# Substitutions in a minibinder against prefoldin subunit beta

The target is prefoldin subunit beta from Candidatus Bathyarchaeota.

Target sequence: MGAGCLRGRTMSNVQLPPNIQERLARLQQLQSTLQSLLLQKQRLDLELNETERALKTLEGVSSETKVYRSVGAILVEKKRDELVKELTERKEFLEMRSKVIEKQEKKTRERLTSLQRTLQKELSQGAAPGGP

Starting binder: GDEEIIEQLEAVEKTADKGNESWAVLVIPKDKKTAKKMLKIALKFLRKAIKNGGSPKRIAALIQVIKLVIEQLKEQ

Predicted structure:
């Protein structure tokens, strides 16, 4: 009758011990936090790529060449060296923010992994028959 | 070459649509041959934006690019 001799029990919130329910809720919170961090990182990566592309466009451009920064629909004249400096500072700022997000992501993943391991052990001990 | 001009014009269009959240740059070439090429490509971009119903912001930014290139050509 069905796969295997024993059919596993359905784990529902109504039947779970309170500390297991708490761990599941925390797991969901950590997963939500991780998703938010990944979206922030994606946005930072896009901004960094735009900044790097702008710096590449200015490579080999002489100081006498007219250069503009695009701000919305408006083009603002800038000196080439000034714009390179501003873009370099922006790149460094974005890289710093990206490192902060990466540290938070790593910490969140470690907490998630640790909680998953703890939960798996607790569920295995509760689901297994007593003793070896 | 043409790819650099195209990339700059695409970045200008994207920045116009997004507002002030981008840092796209535009280089107006001093070289007459390159400036004429940029003008030709920018007019093509403008024609495409008008034909496809591009946003007013995108069209305004392309017109500004064209004006700047023409001013550069006049200075020669």
């Amino acid at each position: 009758m069905g796969a295997g001799c024993l059919r596993g029990r359905t784990m529902s919130n109504v039947q779970l011990p309170p500390n297991i329910q708490e761990r599941l809720a925390r797991l969901q919170q950590l997963q939500s936090t991780l998703q938010s961090l990944l979206l922030q990182k994606q946005r930072l990566d896009l901004e960094l790529n735009e900044t790097e592309r702008a710096l590449k466009t200015l490579e080999g451009v002489s100081s006498e060449t007219k250069v503009y920064r695009s701000v919305g629909a408006i083009l603002v004249e800038k000196k080439r060296d000034e714009l390179v400096k501003e873009l370099t500072e922006r790149k460094e700022f974005l890289e710093m923010r990206s490192k902060v997000i990466e540290k938070q992501e790593k910490k969140t993943r470690e907490r998630l992994t640790s909680l998953q391991r703890t939960l798996q052990k607790e569920l295995s001990q509760g689901a297994a028959p007593g003793g070896p | 070459g043409d790819e650099e001009i195209i990339e700059q014009l695409e970045a200008v269009e994207k920045t116009a649509d997004k507002g002030n959240e981008s840092w796209a740059v535009l280089v107006i070439p001093k070289d007459k041959k390159t400036a004429k090429k940029m003008l030709k490509i920018a007019l093509k971009f403008l024609r495409k934006a008008i034909k496809n119903g591009g946003s007013p912001k995108r069209i305004a930014a392309l017109i500004q690019v064209i004006k700047l290139v023409i001013e550069q050509l006049k200075e020669q």

Every structure and every verdict on binding here comes from computation, not measurement.

## 1. Q64E

Binder Gln64, in helix 3, rests against target Leu75 and hydrogen-bonds to its backbone. Does Q64E make the modelled binder stick better?

Prediction: No, it makes binding worse. The variant has no reliable bound structure. A negative charge probably suits this greasy spot poorly.

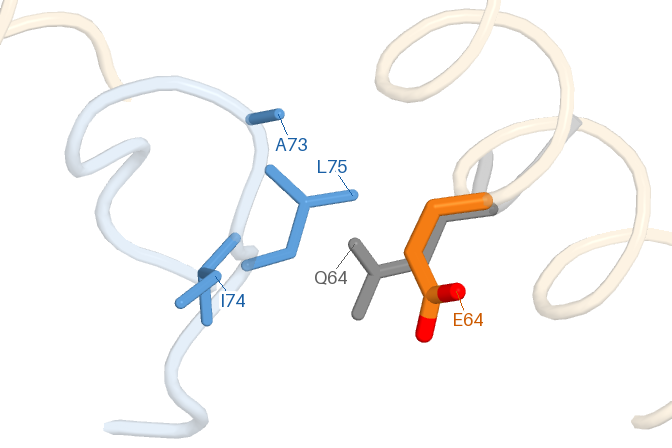
Q64E beside target Ala73, Ile74 and Leu75, with the old side chain gray, the new one orange and target residues blue. Each close-up shows one of several predicted models, with close polar atoms joined by dashes; the text counts only contacts that most of the models share.

## 2. I28S

Binder Ile28, in a loop, touches target Tyr68 and shares a backbone hydrogen bond with target Lys66. Can I28S be regarded as beneficial?

Prediction: Yes, it is beneficial, and this variant becomes the parent. Ser28 keeps the bond and leans on Lys66 instead of Tyr68. Binder Asn20 and Ser22 gain hydrogen bonds to target Arg69 and Ser70, while helix 1 contacts shift. A smaller side chain may let the binder settle along the target strand.

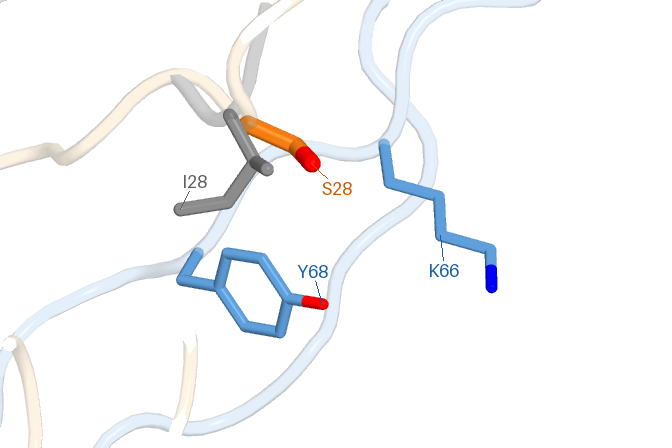
I28S beside target Lys66 and Tyr68.

## 3. V12Y

Binder Val12, in helix 1, touches target Ser70. What does V12Y do to predicted affinity?

Prediction: It lowers it. Tyr12 additionally reaches target Ala73 and Leu75, bonding to the Ala73 backbone, but binder Asn20 and Ser22 lose their hydrogen bonds to the target strand. The bulky ring may displace that loop.

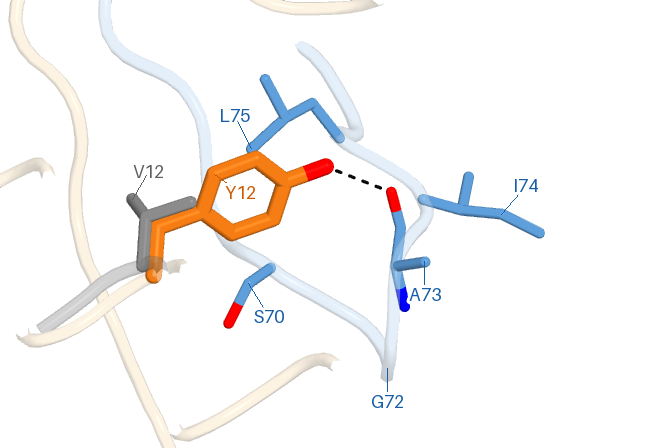
V12Y beside target Ser70, Ala73 and Leu75.

## 4. A61I

Binder Ala61, in helix 3, grazes target Gly72 and Ala73. Does A61I tighten predicted binding?

Prediction: No, binding stays roughly where it was. Ile61 meets target Ala73 and Leu75, and hydrogen bonds rearrange in the loop after binder helix 1. Gains and losses may cancel.

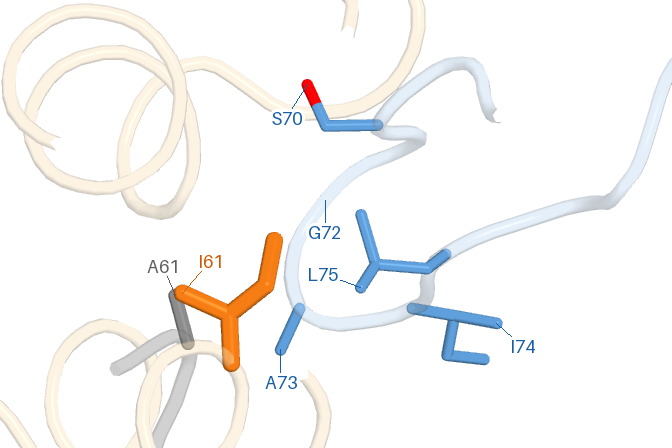
A61I beside target Gly72, Ala73 and Leu75.

## 5. S28W

Binder Ser28 lies against target Lys66, their backbones hydrogen-bonded. Is S28W beneficial for engaging the target?

Prediction: No, it is strongly detrimental. No trustworthy bound arrangement emerges. Tryptophan may be too large for this loop position.

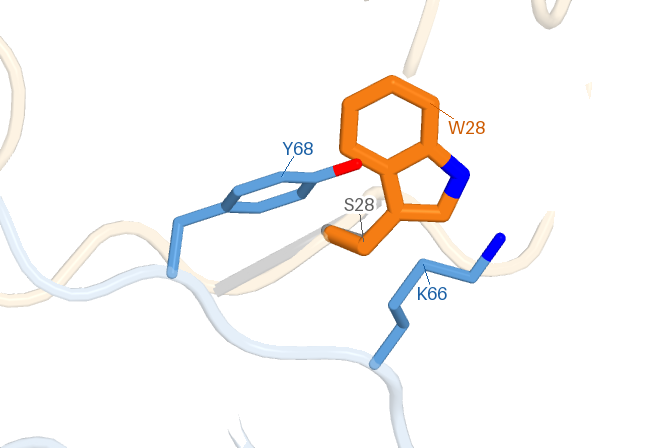
S28W beside target Lys66 and Tyr68.

## 6. V12I

Binder Val12 sits against target Ser70. How does V12I affect computed affinity?

Prediction: It raises it, making this variant the parent. Ile12 still touches Ser70, and binder Trp23 loses contact with target Leu83. No new contact explains the gain, though one extra carbon may improve the fit where tyrosine's ring is too much.

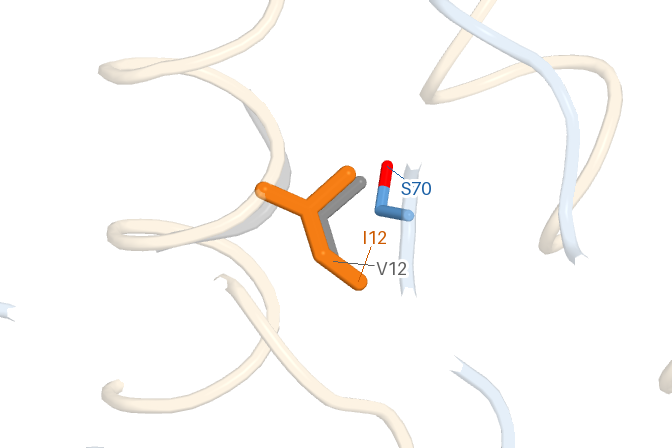
V12I beside target Ser70.

## 7. Q64H

In this parent, binder Gln64 simply rests on target Leu75. Does Q64H help the modelled binder hold on?

Prediction: No, binding is about the same. His64 touches target Ile74 and Leu75 and bonds to the Leu75 backbone. Histidine can be neutral and donate a hydrogen bond, which may explain why it is tolerated and glutamate is not.

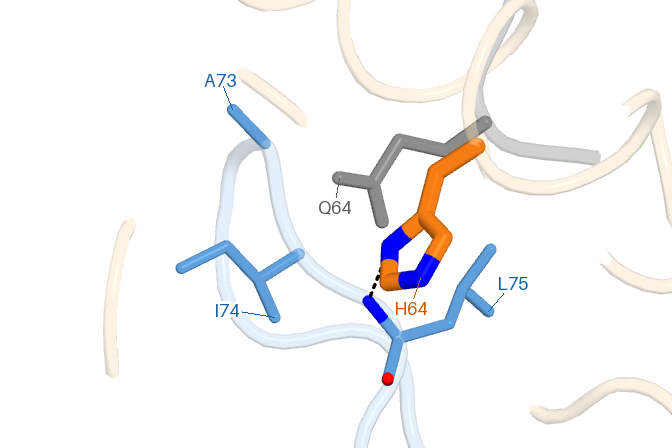
Q64H beside target Ala73, Ile74 and Leu75.

## 8. K57A

Binder Lys57, in helix 3, only brushes target Ala73. Can K57A be counted as a benefit?

Prediction: No, it is inconsequential. Ala57 also just skims Ala73, suggesting that the long side chain contributes little. Elsewhere, binder Lys14 comes near the like-charged target Arg53.

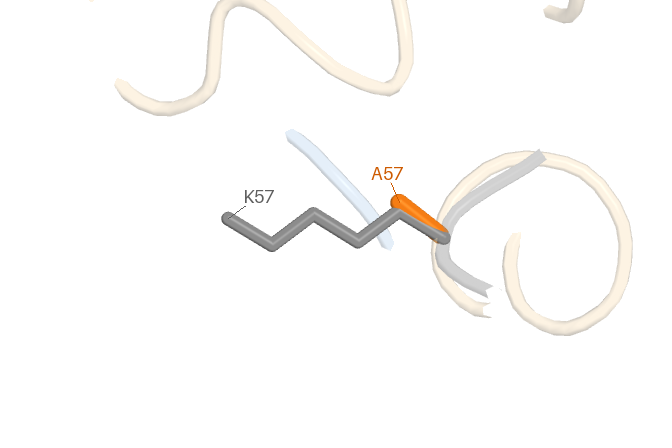
K57A, with no target residue near enough to draw.

## 9. E7D

Binder Glu7, in helix 1, has no consistent contact with the target. What does E7D do to expected affinity?

Prediction: Nothing meaningful; affinity holds steady. Asp7 forms a backbone hydrogen bond and a salt bridge with target Arg53, which also pairs with binder Glu10. Such pairs may barely repay the cost of shedding water.

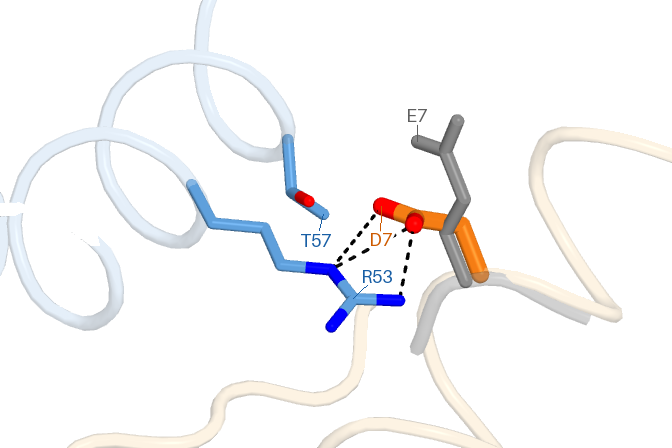
E7D beside target Arg53 and Thr57.

## 10. S28W

Binder Ser28 still touches target Lys66 and bonds to its backbone. With Ile12 now in the parent, does S28W improve predicted binding?

Prediction: No, it makes binding far worse. Trp28 keeps both Lys66 contacts, but among other shifts, binder Gln64 leaves target Leu75. Accommodating the ring may disturb the binder's seating, though the contacts hardly explain so large a drop.

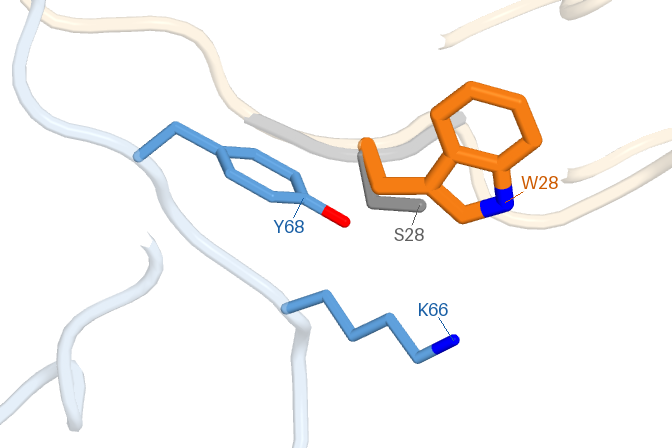
S28W near target Lys66 and Tyr68.

## 11. S22G

Binder Ser22, in the loop after helix 1, hydrogen-bonds through its backbone to target Arg69 and through its hydroxyl to the target Ser70 backbone. Can S22G be regarded as beneficial?

Prediction: Yes, it is beneficial, and this variant becomes the parent. Gly22 keeps only the Arg69 bond, while binder Thr15 gains contact with target Glu50. Glycine's backbone freedom may relax the loop enough to outweigh the lost bond.

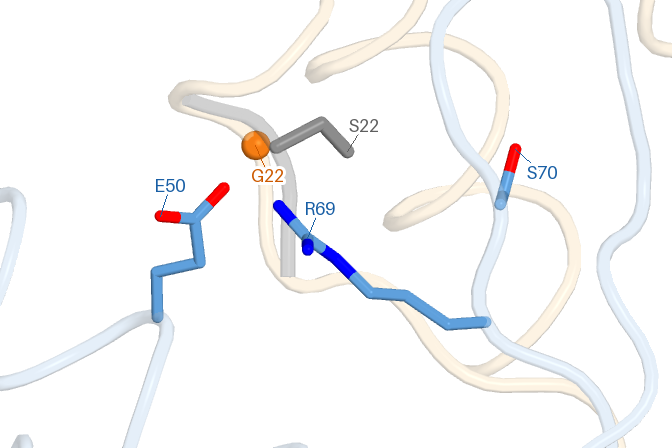
S22G beside target Glu50, Arg69 and Ser70.

## 12. K18R

Binder Lys18, in helix 1, forms a salt bridge with target Glu50. What does K18R do to modelled affinity?

Prediction: Nothing of note. Arg18 keeps the bridge but also lies near the positive target Arg90. Either basic residue seems to serve.

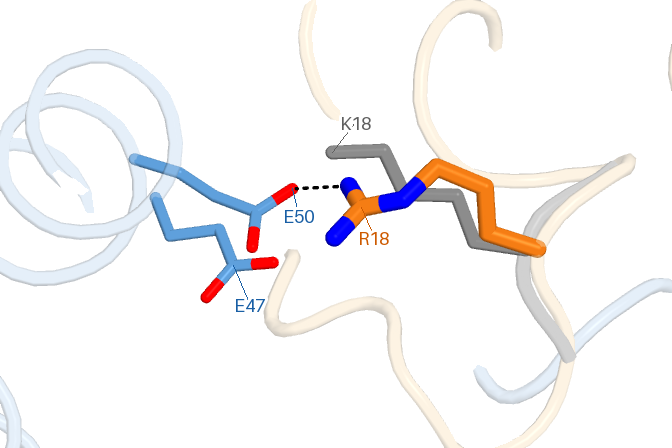
K18R beside target Glu47 and Glu50.

## 13. A60K

Binder Ala60, in helix 3, scarcely reaches target Ala73. Is A60K expected to make the binder stick better?

Prediction: No, binding stays much as it was. Lys60 lies against Ala73, but that contact is probably too small to matter.

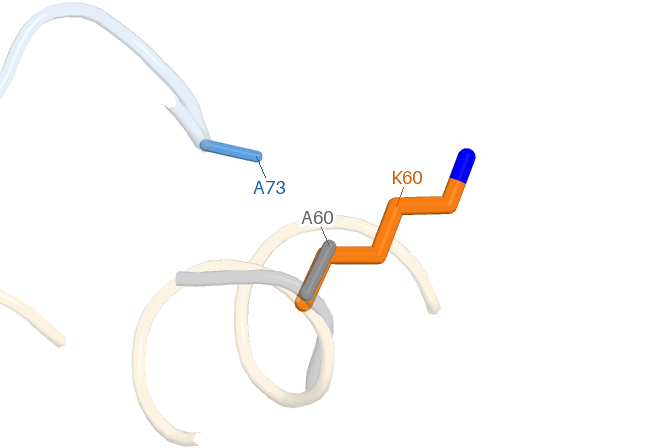
A60K beside target Ala73.

## 14. E7D

In the current parent, binder Glu7 grazes target Arg53. Does E7D count as beneficial here?

Prediction: No, it makes no real difference. Asp7 again forms a salt bridge with Arg53, and competition from water may again limit its value.

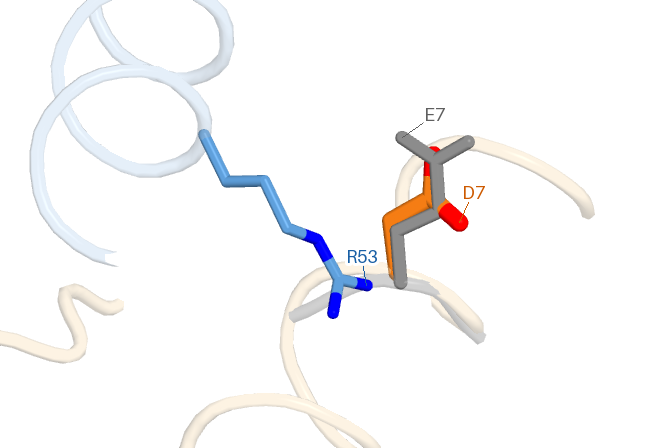
E7D beside target Arg53.

## 15. Q64H

Binder Gln64 remains against target Leu75. With Gly22 in the parent, how does Q64H affect predicted affinity?

Prediction: Affinity holds steady. His64 again adds contact with target Ile74 and a bond to the Leu75 backbone, while its helix 3 neighbours meet target Ala73 and Leu75. Extra contact on this patch apparently adds little.

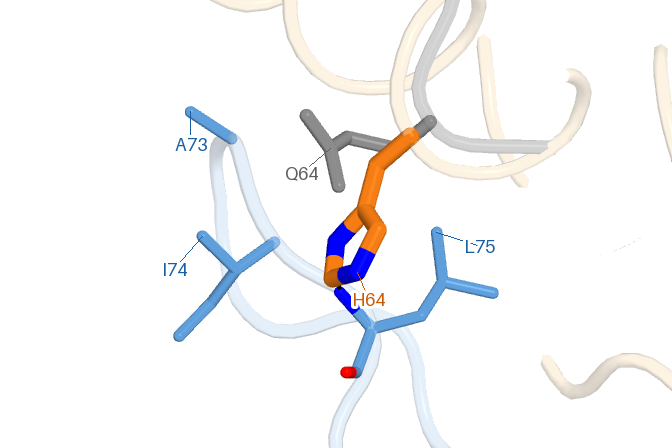
Q64H near target Ala73, Ile74 and Leu75.

## 16. K57A

Binder Lys57 still makes only glancing contact with target Ala73. Does K57A strengthen this parent's computed binding?

Prediction: No, binding is essentially unchanged. Ala57 is just as marginal, consistent with a position at the rim of the interface.

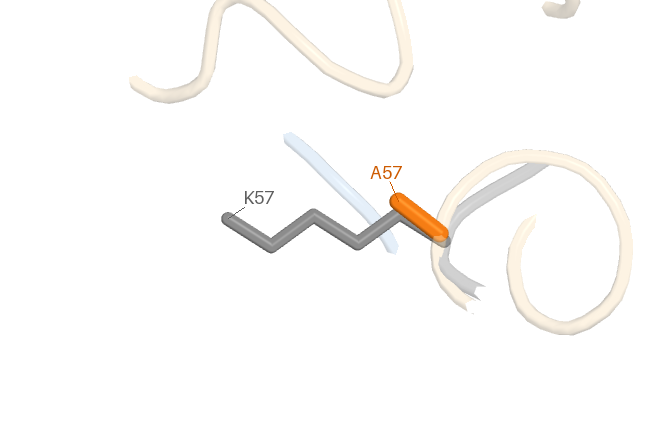
K57A, with no target residue close enough to show.

## 17. A60V

Binder Ala60 lightly brushes target Ala73. Can A60V be considered beneficial?

Prediction: No, it is inconsequential. Val60 makes fuller contact with Ala73, as lysine does, suggesting that neither charge nor branching matters much here.

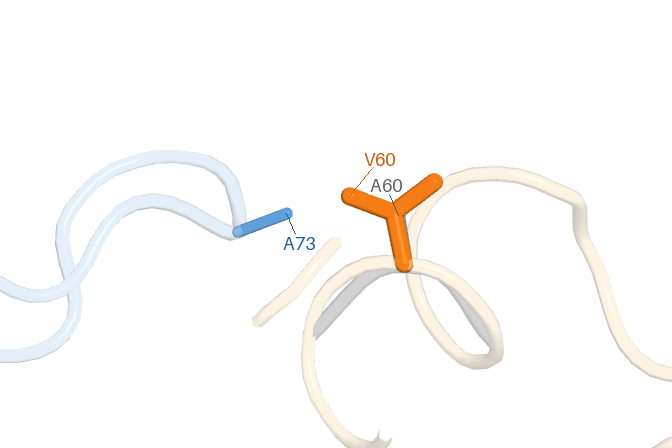
A60V beside target Ala73.

## What does this target want from a binder?

The best design carries I28S, V12I and S22G, and is predicted to bind far better than the starting binder, with a confidently modelled interface.

Final binder: GDEEIIEQLEAIEKTADKGNEGWAVLVSPKDKKTAKKMLKIALKFLRKAIKNGGSPKRIAALIQVIKLVIEQLKEQ

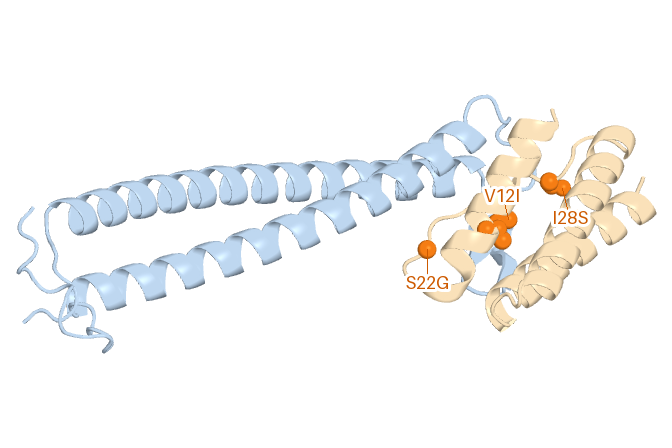
The final complex, with the target pale blue, the binder pale orange and side chains that differ from the start as orange spheres.

The predictions favor a binder that pairs with the target's strand, with the backbones of binder Ala24, Leu26 and Ser28 bonding to target Ser70, Tyr68 and Lys66. Hydrophobic side chains surround this pairing, although none of those that follow is varied here. Binder Trp23 lies among target Glu50, Arg69, Glu86, Leu87 and Arg90. Binder Val25 meets target Ala54, Thr57, Leu58 and Leu83, and binder Val27 meets target Val61. Binder Leu26 and Leu68 cover target Tyr68 and Leu75.

Around that core, the predictions favor small serine at binder position 28, flexible glycine at 22 and medium-sized, aliphatic isoleucine at 12. They accept glutamine or histidine at 64, and lysine or arginine at 18 opposite target Glu50. The substitutions tried at binder positions 7, 57, 60 and 61 make little predicted difference, even when they add contacts. The predictions argue against tyrosine at 12, glutamate at 64 and, above all, tryptophan at 28.